# Mutating a minibinder against the UPF0102 protein NCTC11190_00252

Target, the UPF0102 protein NCTC11190_00252 from Rikenellaceae: MTGRIDIGMQGEELAAAYLSAWGWSIAARRWRDGTPHGLKTDIDIVALSPDGVYHFVEVKTRTAAPGPDRRPEAAVTPAKAQRMIRAAERYMAAGKLDGEIAIDLIAVVLDGGSETPVIRYYADVAR

Starting minibinder, 64 residues: MRYRINLKVDGEPRRVRPEDYPALGEVTVPLNATPEELAEALARRIIELAERAGADVDVTIREA

In silico complex, binder last:
Amino acid sequence: MTGRIDIGMQGEELAAAYLSAWGWSIAARRWRDGTPHGLKTDIDIVALSPDGVYHFVEVKTRTAAPGPDRRPEAAVTPAKAQRMIRAAERYMAAGKLDGEIAIDLIAVVLDGGSETPVIRYYADVAR
Amino acid sequence: MRYRINLKVDGEPRRVRPEDYPALGEVTVPLNATPEELAEALARRIIELAERAGADVDVTIREA
């Protein structure tokens, strides 16, 4: 029997720490507006920046070859961006929250057995 | 624990946000890096990029 840490959970932990290093508050993690049947969470991280903007952050963890010029942000298609916007709107409505929102992406790249992942932050990917 | 990274560029204070530094692009850290270790890594990365650009920067980190 092998107990292995979920690589996606490790990536989300690191992404949350990254945002905290910038001074952001983590308002929610793995948020769902209800219990999607057999599906992933609606929002990986909800964070509040010091300037009062709610950021809805998608975290993508990969075990890909190292390379800073790989383009994970290209995986956020217009359709995906719209789904993220709708999820963010549901979060704001459910909490009766008011204010500006942003949709972001954090890529965490593990280069095969390395304990030193590369983190890349992509702001405002739903534009 | 949250941190604040304070930046001066050529003697002038700048508010620093992750969206303002797409050239930071990549930060390499241990998988178990704490927010403090990440803030330190970000500060080093900011200094490195500024030196390449010929800018005079002063970076400090404090708990927020």
């Amino acid at each position: 029997m092998t107990g292995r840490i979920d690589i996606g959970m490790q990536g989300e932990e690191l992404a949350a720490a990254y945002l905290s290093a910038w001074g952001w508050s983590i308002a929610a993690r793995r948020w769902r507006d209800g219990t999607p049947h057999g599906l992933k969470t609606d929002i990986d991280i909800v964070a509040l920046s010091p300037d009062g903007v709610y950021h809805f952050v998608e975290v993508k963890t990969r075990t890909a070859a190292p390379g800073p010029d790989r383009r994970p942000e290209a995986a956020v298609t217009p359709a995906k961006a719209q789904r993220m916007i709708r999820a963010a709107e549901r979060y704001m409505a459910a909490g009766k929250l008011d204010g500006e929102i942003a949709i972001d992406l954090i890529a965490v790249v593990l280069d095969g057995g390395s304990e030193t992942p590369v983190i890349r932050y992509y702001a405002d990917v739903a534009r | 624990m949250r941190y604040r990274i304070n930046l001066k560029v050529d003697g002038e204070p700048r508010r620093v946000r992750p969206e303002d530094y797409p050239a930071l692009g990549e930060v390499t850290v241990p998988l178990n890096a704490t927010p403090e270790e990440l803030a330190e890594a970000l500060a080093r990365r900011i200094i490195e990029l500024a030196e390449r650009a010929g800018a005079d920067v002063d970076v400090t980190i404090r708990e927020a």

The site centered on a target helix bearing Leu14, Ala17, Tyr18, Ala21 and Trp22, and a neighboring strand running from Val118 to Tyr121. The binder's first helix lay against the target helix, while binder Val16, Pro18 and Leu24 gathered around target Trp22. A binder loop made backbone hydrogen bonds along the strand and the segment before it. Salt bridges joined binder Arg17 to target Asp51 and binder Glu26 to target Arg120.

Every structure and binding outcome described here was predicted by computer, not measured.

## L42F

The mutation L42F was predicted to impair binding severely. In the starting design, Leu42 projected from the binder's first helix onto target Tyr18 and Trp22. With phenylalanine there, the binder could not be placed reliably on the target. Both side chains are hydrophobic, so the likely problem was shape: a broad, rigid ring may not have fitted beside the two aromatic residues. Leucine was retained.

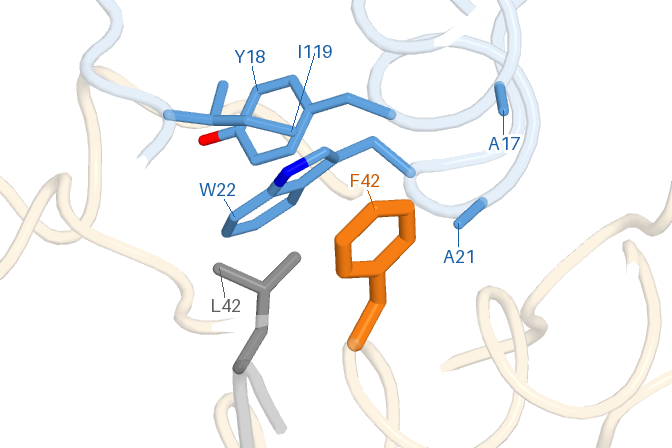
Binder mutation L42F near target Tyr18 and Trp22, with the old side chain in gray, the new one in orange and target residues in blue. Dashes in these pictures mark polar contacts in a single prediction; the discussion ignores those that don't recur across predictions.

## L24M and V29F

When L24M and V29F were introduced together, predicted affinity fell far below that of the starting design. Both were binder loop positions. Leu24 had rested on target Trp22, while Val29 had touched target Leu14 and Ile119 and made a backbone hydrogen bond with Pro117. The mutant gave no trustworthy complex. Phenylalanine may have crowded the backbone pairing, or flexible methionine may have covered the tryptophan less well, but the effects could not be separated.

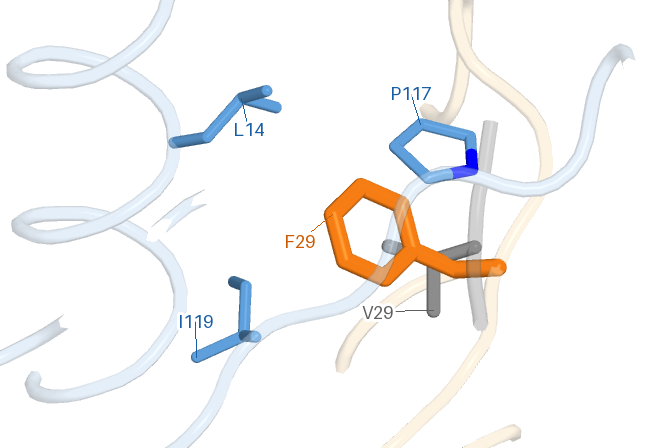
Binder mutation V29F beside target Leu14, Pro117 and Ile119.

## R4K and E19A

Combining R4K with E19A, again in the starting design, sharply lowered predicted affinity. Arg4, in the binder's first strand, had made no persistent target contact, and the loop residue Glu19 had only grazed target Trp24, His55, Tyr121 and Ala123. The mutant's position on the target was uncertain, and these sparse contacts did not explain so large a loss.

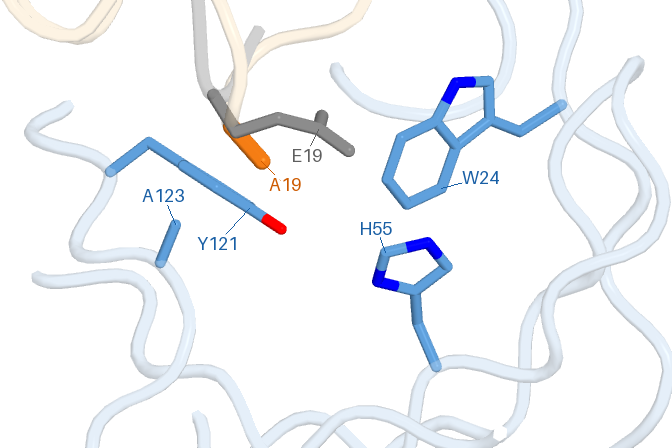
Binder mutation E19A with target Trp24, His55, Tyr121 and Ala123.

## P18I and E19W

The mutant carrying P18I and E19W was also predicted to bind much more weakly than the starting design. Binder Pro18 had nestled against target Trp22, Trp24 and Tyr121, with Glu19 at the edge of that aromatic patch. No dependable binding arrangement emerged afterward. Proline both restrains a loop and sits well against aromatic rings, so its loss was a plausible cause, as was the bulk of the adjacent new tryptophan.

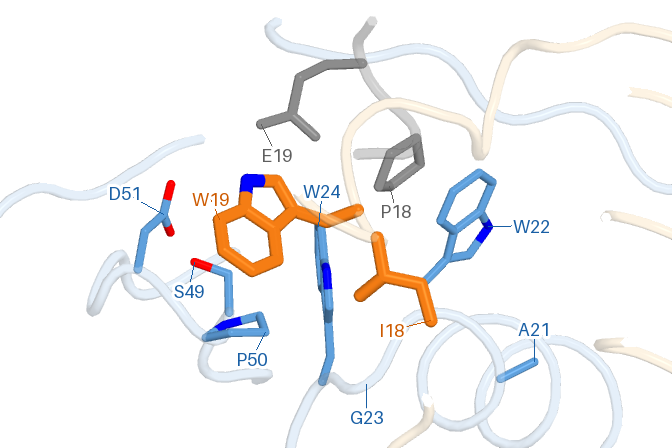
Binder mutations P18I and E19W overlaid on the earlier design's pose, near target Trp22, Trp24 and Asp51.

## R4G and E19D

Predicted affinity fell with R4G and E19D, leaving the starting sequence as the best design so far. Binder Gly4 brushed target Ala21, Asp19 settled against target Ala123, and Leu31 gained contact with target Glu115. However, binder Tyr3 lost its packing on target Ala21, as did Val29 on target Leu14. Glycine tends to destabilize strands and might have loosened neighboring Tyr3, although the aspartate could also have contributed.

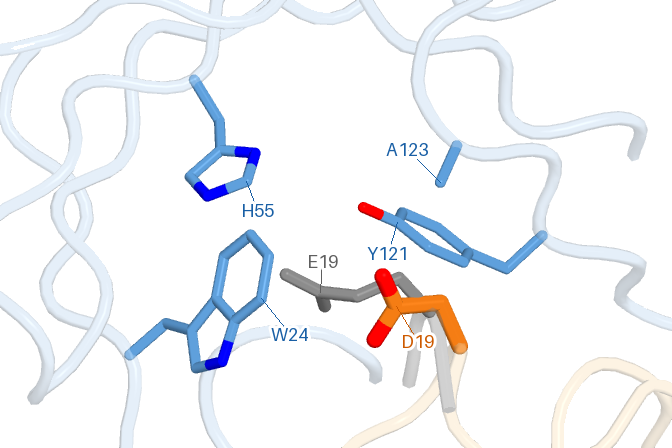
Binder mutation E19D among target Trp24, His55, Tyr121 and Ala123.

## L24I and L38I

Together, L24I and L38I were predicted to improve binding, and this mutant became the best design so far. Binder Ile24 preserved the contact with target Trp22. In the binder helix, Ile38 kept leucine's contacts with target Ala17 and Tyr18 and also reached Ala21. The backbone of binder Gly25 gained a hydrogen bond to target Tyr18, while binder Leu31 shifted its packing from target Gln10 to Glu115.

Isoleucine matches leucine in size but branches closer to the backbone. The pair therefore probably refined the fit without adding bulk, though neither mutation could be credited alone.

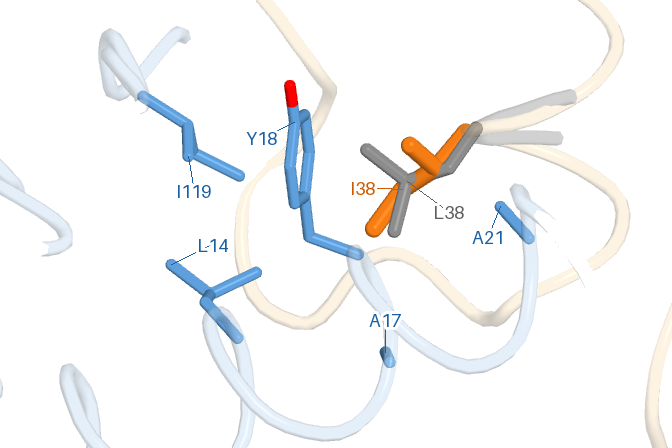
Binder mutation L38I facing target Ala17, Tyr18 and Ala21.

## R45N and E48A

Adding R45N and E48A raised predicted affinity again, and both were carried forward. These positions in the binder's first helix had no sustained contact with the target before or after mutation. Elsewhere, binder Leu31 moved its packing back from target Glu115 to Gln10. That exchange offered no clear explanation; removing two charged side chains may have acted indirectly through the binder's own structure.

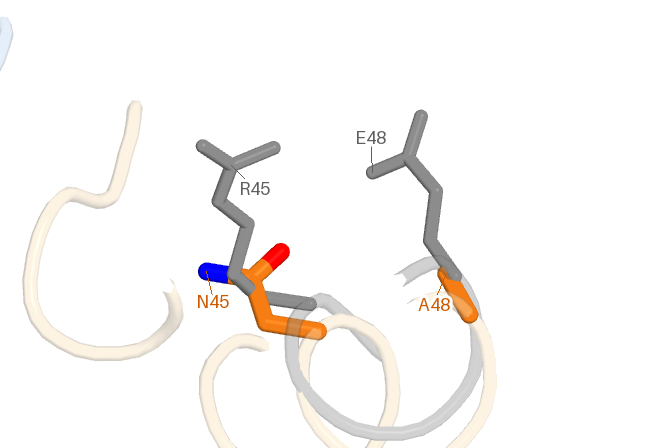
Binder mutations R45N and E48A, with no target residue near enough to show.

## A64L

The single mutation A64L was predicted to improve binding further and joined the best design so far. Alanine at the binder's C terminus had not engaged the target consistently, whereas leucine just reached target Gly23. Meanwhile, binder Arg2 lost contact with target Trp24. The gain belonged to this mutation, but its mechanism was unclear. The longer hydrophobic side chain may have helped the terminus settle at the rim of the interface.

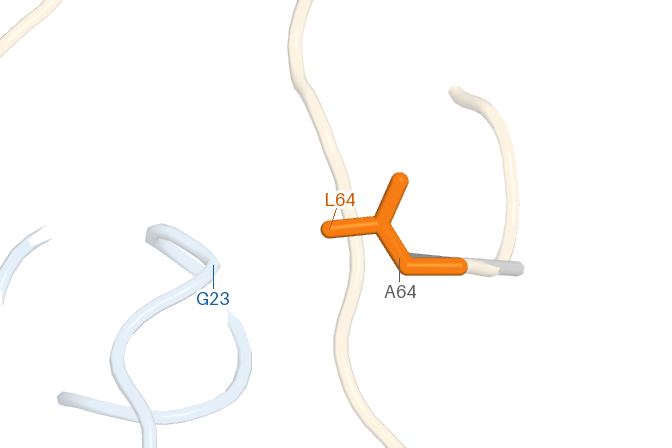
Binder mutation A64L near target Gly23.

## R17F and L64T

With R17F and L64T, predicted affinity dropped steeply, and neither was kept. Binder Phe17 still lay against target Asp51 but could not reproduce arginine's salt bridge, leaving a carboxylate beside a nonpolar ring. Binder Thr64 also gave up leucine's light contact with target Gly23. Losing the charge pair was a likely cause, but replacing the beneficial leucine may have added to the cost.

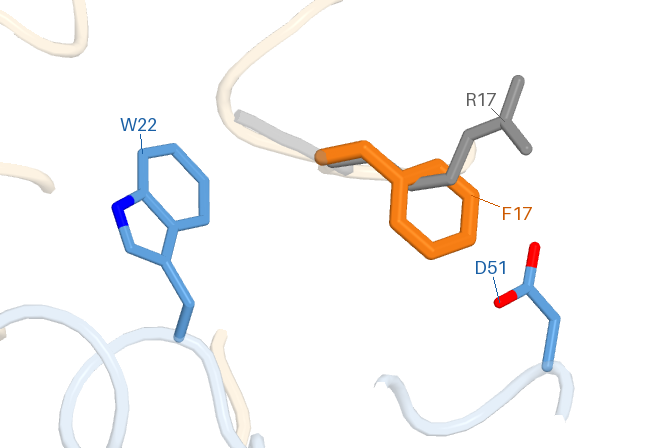
Binder mutation R17F beside target Trp22 and Asp51.

## I61V

The mutation I61V left predicted affinity essentially unchanged and was not adopted. Neither isoleucine nor valine at this position in the binder's second strand made lasting contact with the target. Both are branched residues well suited to strands, which probably made the shortening easy to tolerate.

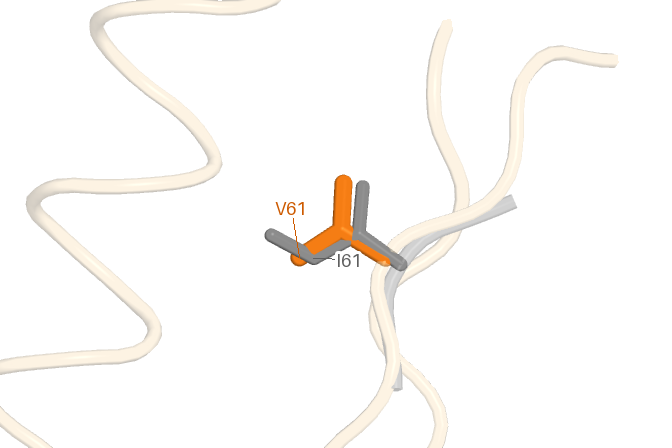
Binder mutation I61V, with no target residue within drawing distance.

## E19S and N32R

The mutant with E19S and N32R was predicted to bind about as well as the best design so far, which it did not replace. Binder Glu19 had been close to the similarly charged target Asp51; serine removed that pairing and touched target Tyr121. In another binder loop, Arg32 grazed target Ile5 and Gln10, where asparagine had made no regular contact. The binder's own Ile5 also regained contact with target Trp22. These changes looked chemically favorable but brought no net predicted benefit.

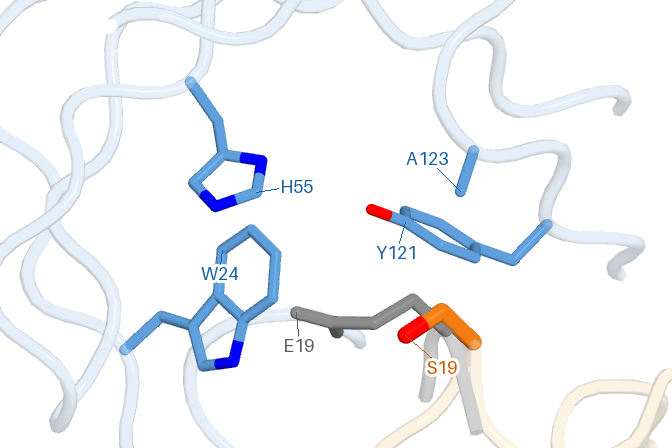
Binder mutation E19S near target Trp24, His55, Tyr121 and Ala123.

## N32R

On its own, N32R made no appreciable difference to predicted affinity and was set aside. Binder Arg32 again skimmed target Ile5 and Gln10. The backbone of binder Leu31 gained a hydrogen bond to target Gln10, while binder Arg2 lost packing on target Ser25. Comparison with the preceding mutant suggested that E19S had also been roughly neutral.

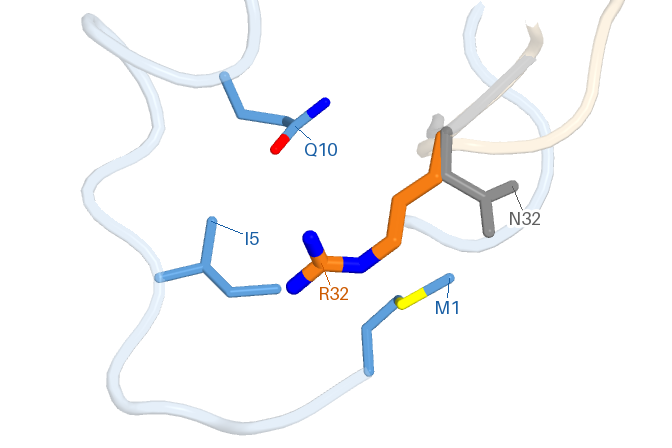
Binder mutation N32R with target Met1, Ile5 and Gln10.

## D10N

Predicted affinity held steady with D10N, so aspartate was retained. This binder loop position had no stable target contact with either side chain. Exchanging a carboxylate for a similarly sized amide removed a charge on which the interface apparently did not depend.

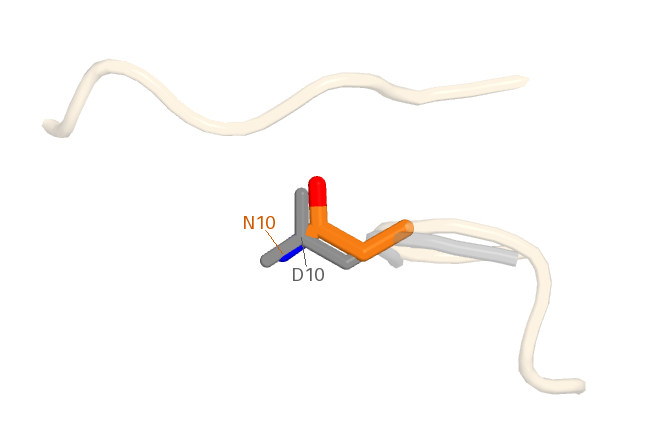
Binder mutation D10N, with no target residue close enough to appear.

## M1Y and A39W

The pair M1Y and A39W was predicted to impair binding greatly and was discarded. Binder Met1 had only brushed target Ser20, whereas Tyr1 hydrogen-bonded to its backbone and touched target Ala21. In the binder helix, Trp39 kept alanine's contact with target Ala21 and extended to Trp22.

However, binder Arg2 lost its hydrogen bond to target Gly23 and its packing against Gly23 and Ser25. One or both large rings may have displaced the binder's N-terminal segment, creating new contacts at the expense of more useful ones.

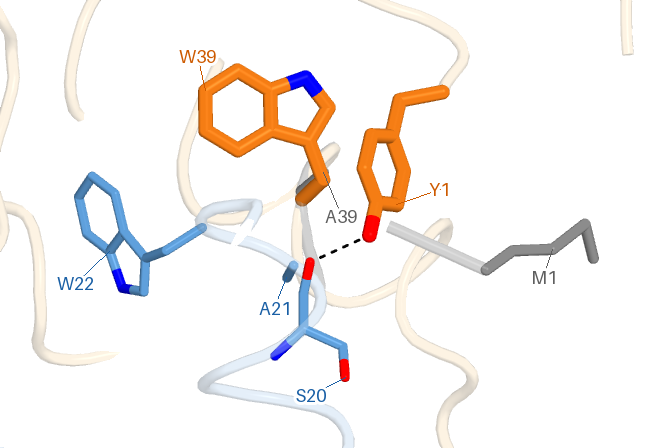
Binder mutations A39W and M1Y around target Ser20, Ala21 and Trp22.

## N6S and N32R

Pairing N6S with N32R had little effect on predicted affinity, and the best design so far stood. Position 6, in the binder's first strand, remained without a consistent target partner. Binder Arg32 now formed a hydrogen bond to target Gln10 that asparagine had not made. Such bonds at an interface edge compete with water, which may explain why it added so little.

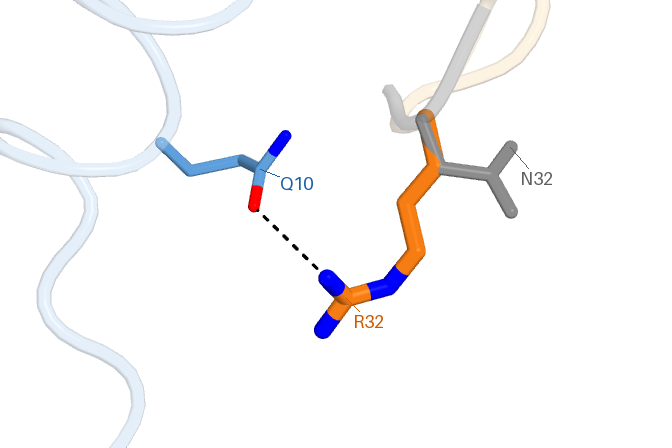
Binder mutation N32R next to target Gln10.

## G25P and L42Y

A large fall in predicted affinity followed G25P and L42Y, and both were rejected. Binder Gly25 had made a backbone hydrogen bond to target Tyr18; proline lost it and only lightly touched target Ile119, Arg120 and Tyr121. Binder Tyr42 kept leucine's contact with target Trp22 and added packing and a hydrogen bond with Tyr18. Yet binder Val27, Thr28 and Ala39 lost contact with target Tyr18, Val118 and Ala21, respectively.

Crowding by an aromatic ring at position 42 would agree with the L42F result. Proline could also have distorted the loop, since it cannot adopt many conformations open to glycine.

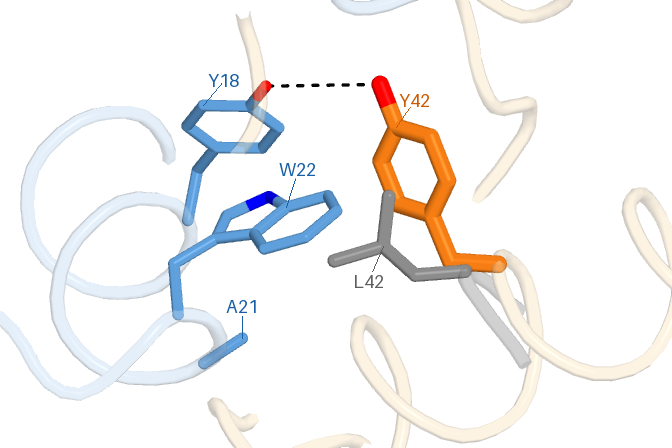
Binder mutation L42Y beside target Tyr18, Ala21 and Trp22.

## The final design

The best design overall carried L24I, L38I, R45N, E48A and A64L. Its interface was modelled with confidence, and its predicted binding was far better than that of the starting design.

Final sequence: MRYRINLKVDGEPRRVRPEDYPAIGEVTVPLNATPEEIAEALARNIIALAERAGADVDVTIREL

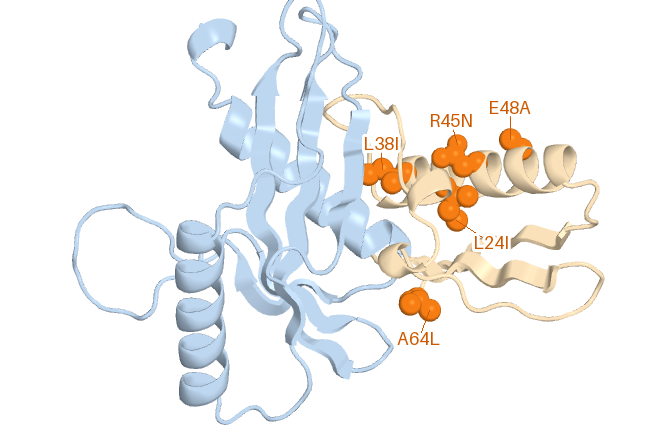
The whole final complex, with the target in pale blue, the binder in pale orange and side chains that differ from the start as orange spheres.

## What this target wants from a binder

The predictions favored compact hydrophobic side chains against the target helix. Binder Ile38 and Ala39 covered the surface around target Ala17, Tyr18 and Ala21, while binder Val16, Pro18, Ile24 and Leu42 surrounded target Trp22.

Backbone hydrogen bonds flanked this patch. Binder Tyr3 paired with target Ser20 and Gly23, and binder Val27, Val29 and Leu31 with target Ile119, Pro117 and Glu115, respectively. The favored design also kept Gly25 bonded to target Tyr18, a positive Arg17 opposite target Asp51 and a negative Glu26 opposite target Arg120, although none of these was tested alone. Beyond the central interface, the predictions favored binder Asn45 with Ala48, and leucine at position 64.

The clearest thing to avoid was aromatic bulk at positions already packed against the target. Phenylalanine at binder position 42 sharply lowered predicted affinity by itself, and rings at positions 29 and 39 appeared in double mutants that also fared far worse. Mutants that replaced Arg17, Pro18, Gly25 or even the noncontacting Arg4 were likewise disfavored, though each carried a second mutation. Extra polar contacts at the rim brought no clear predicted gain.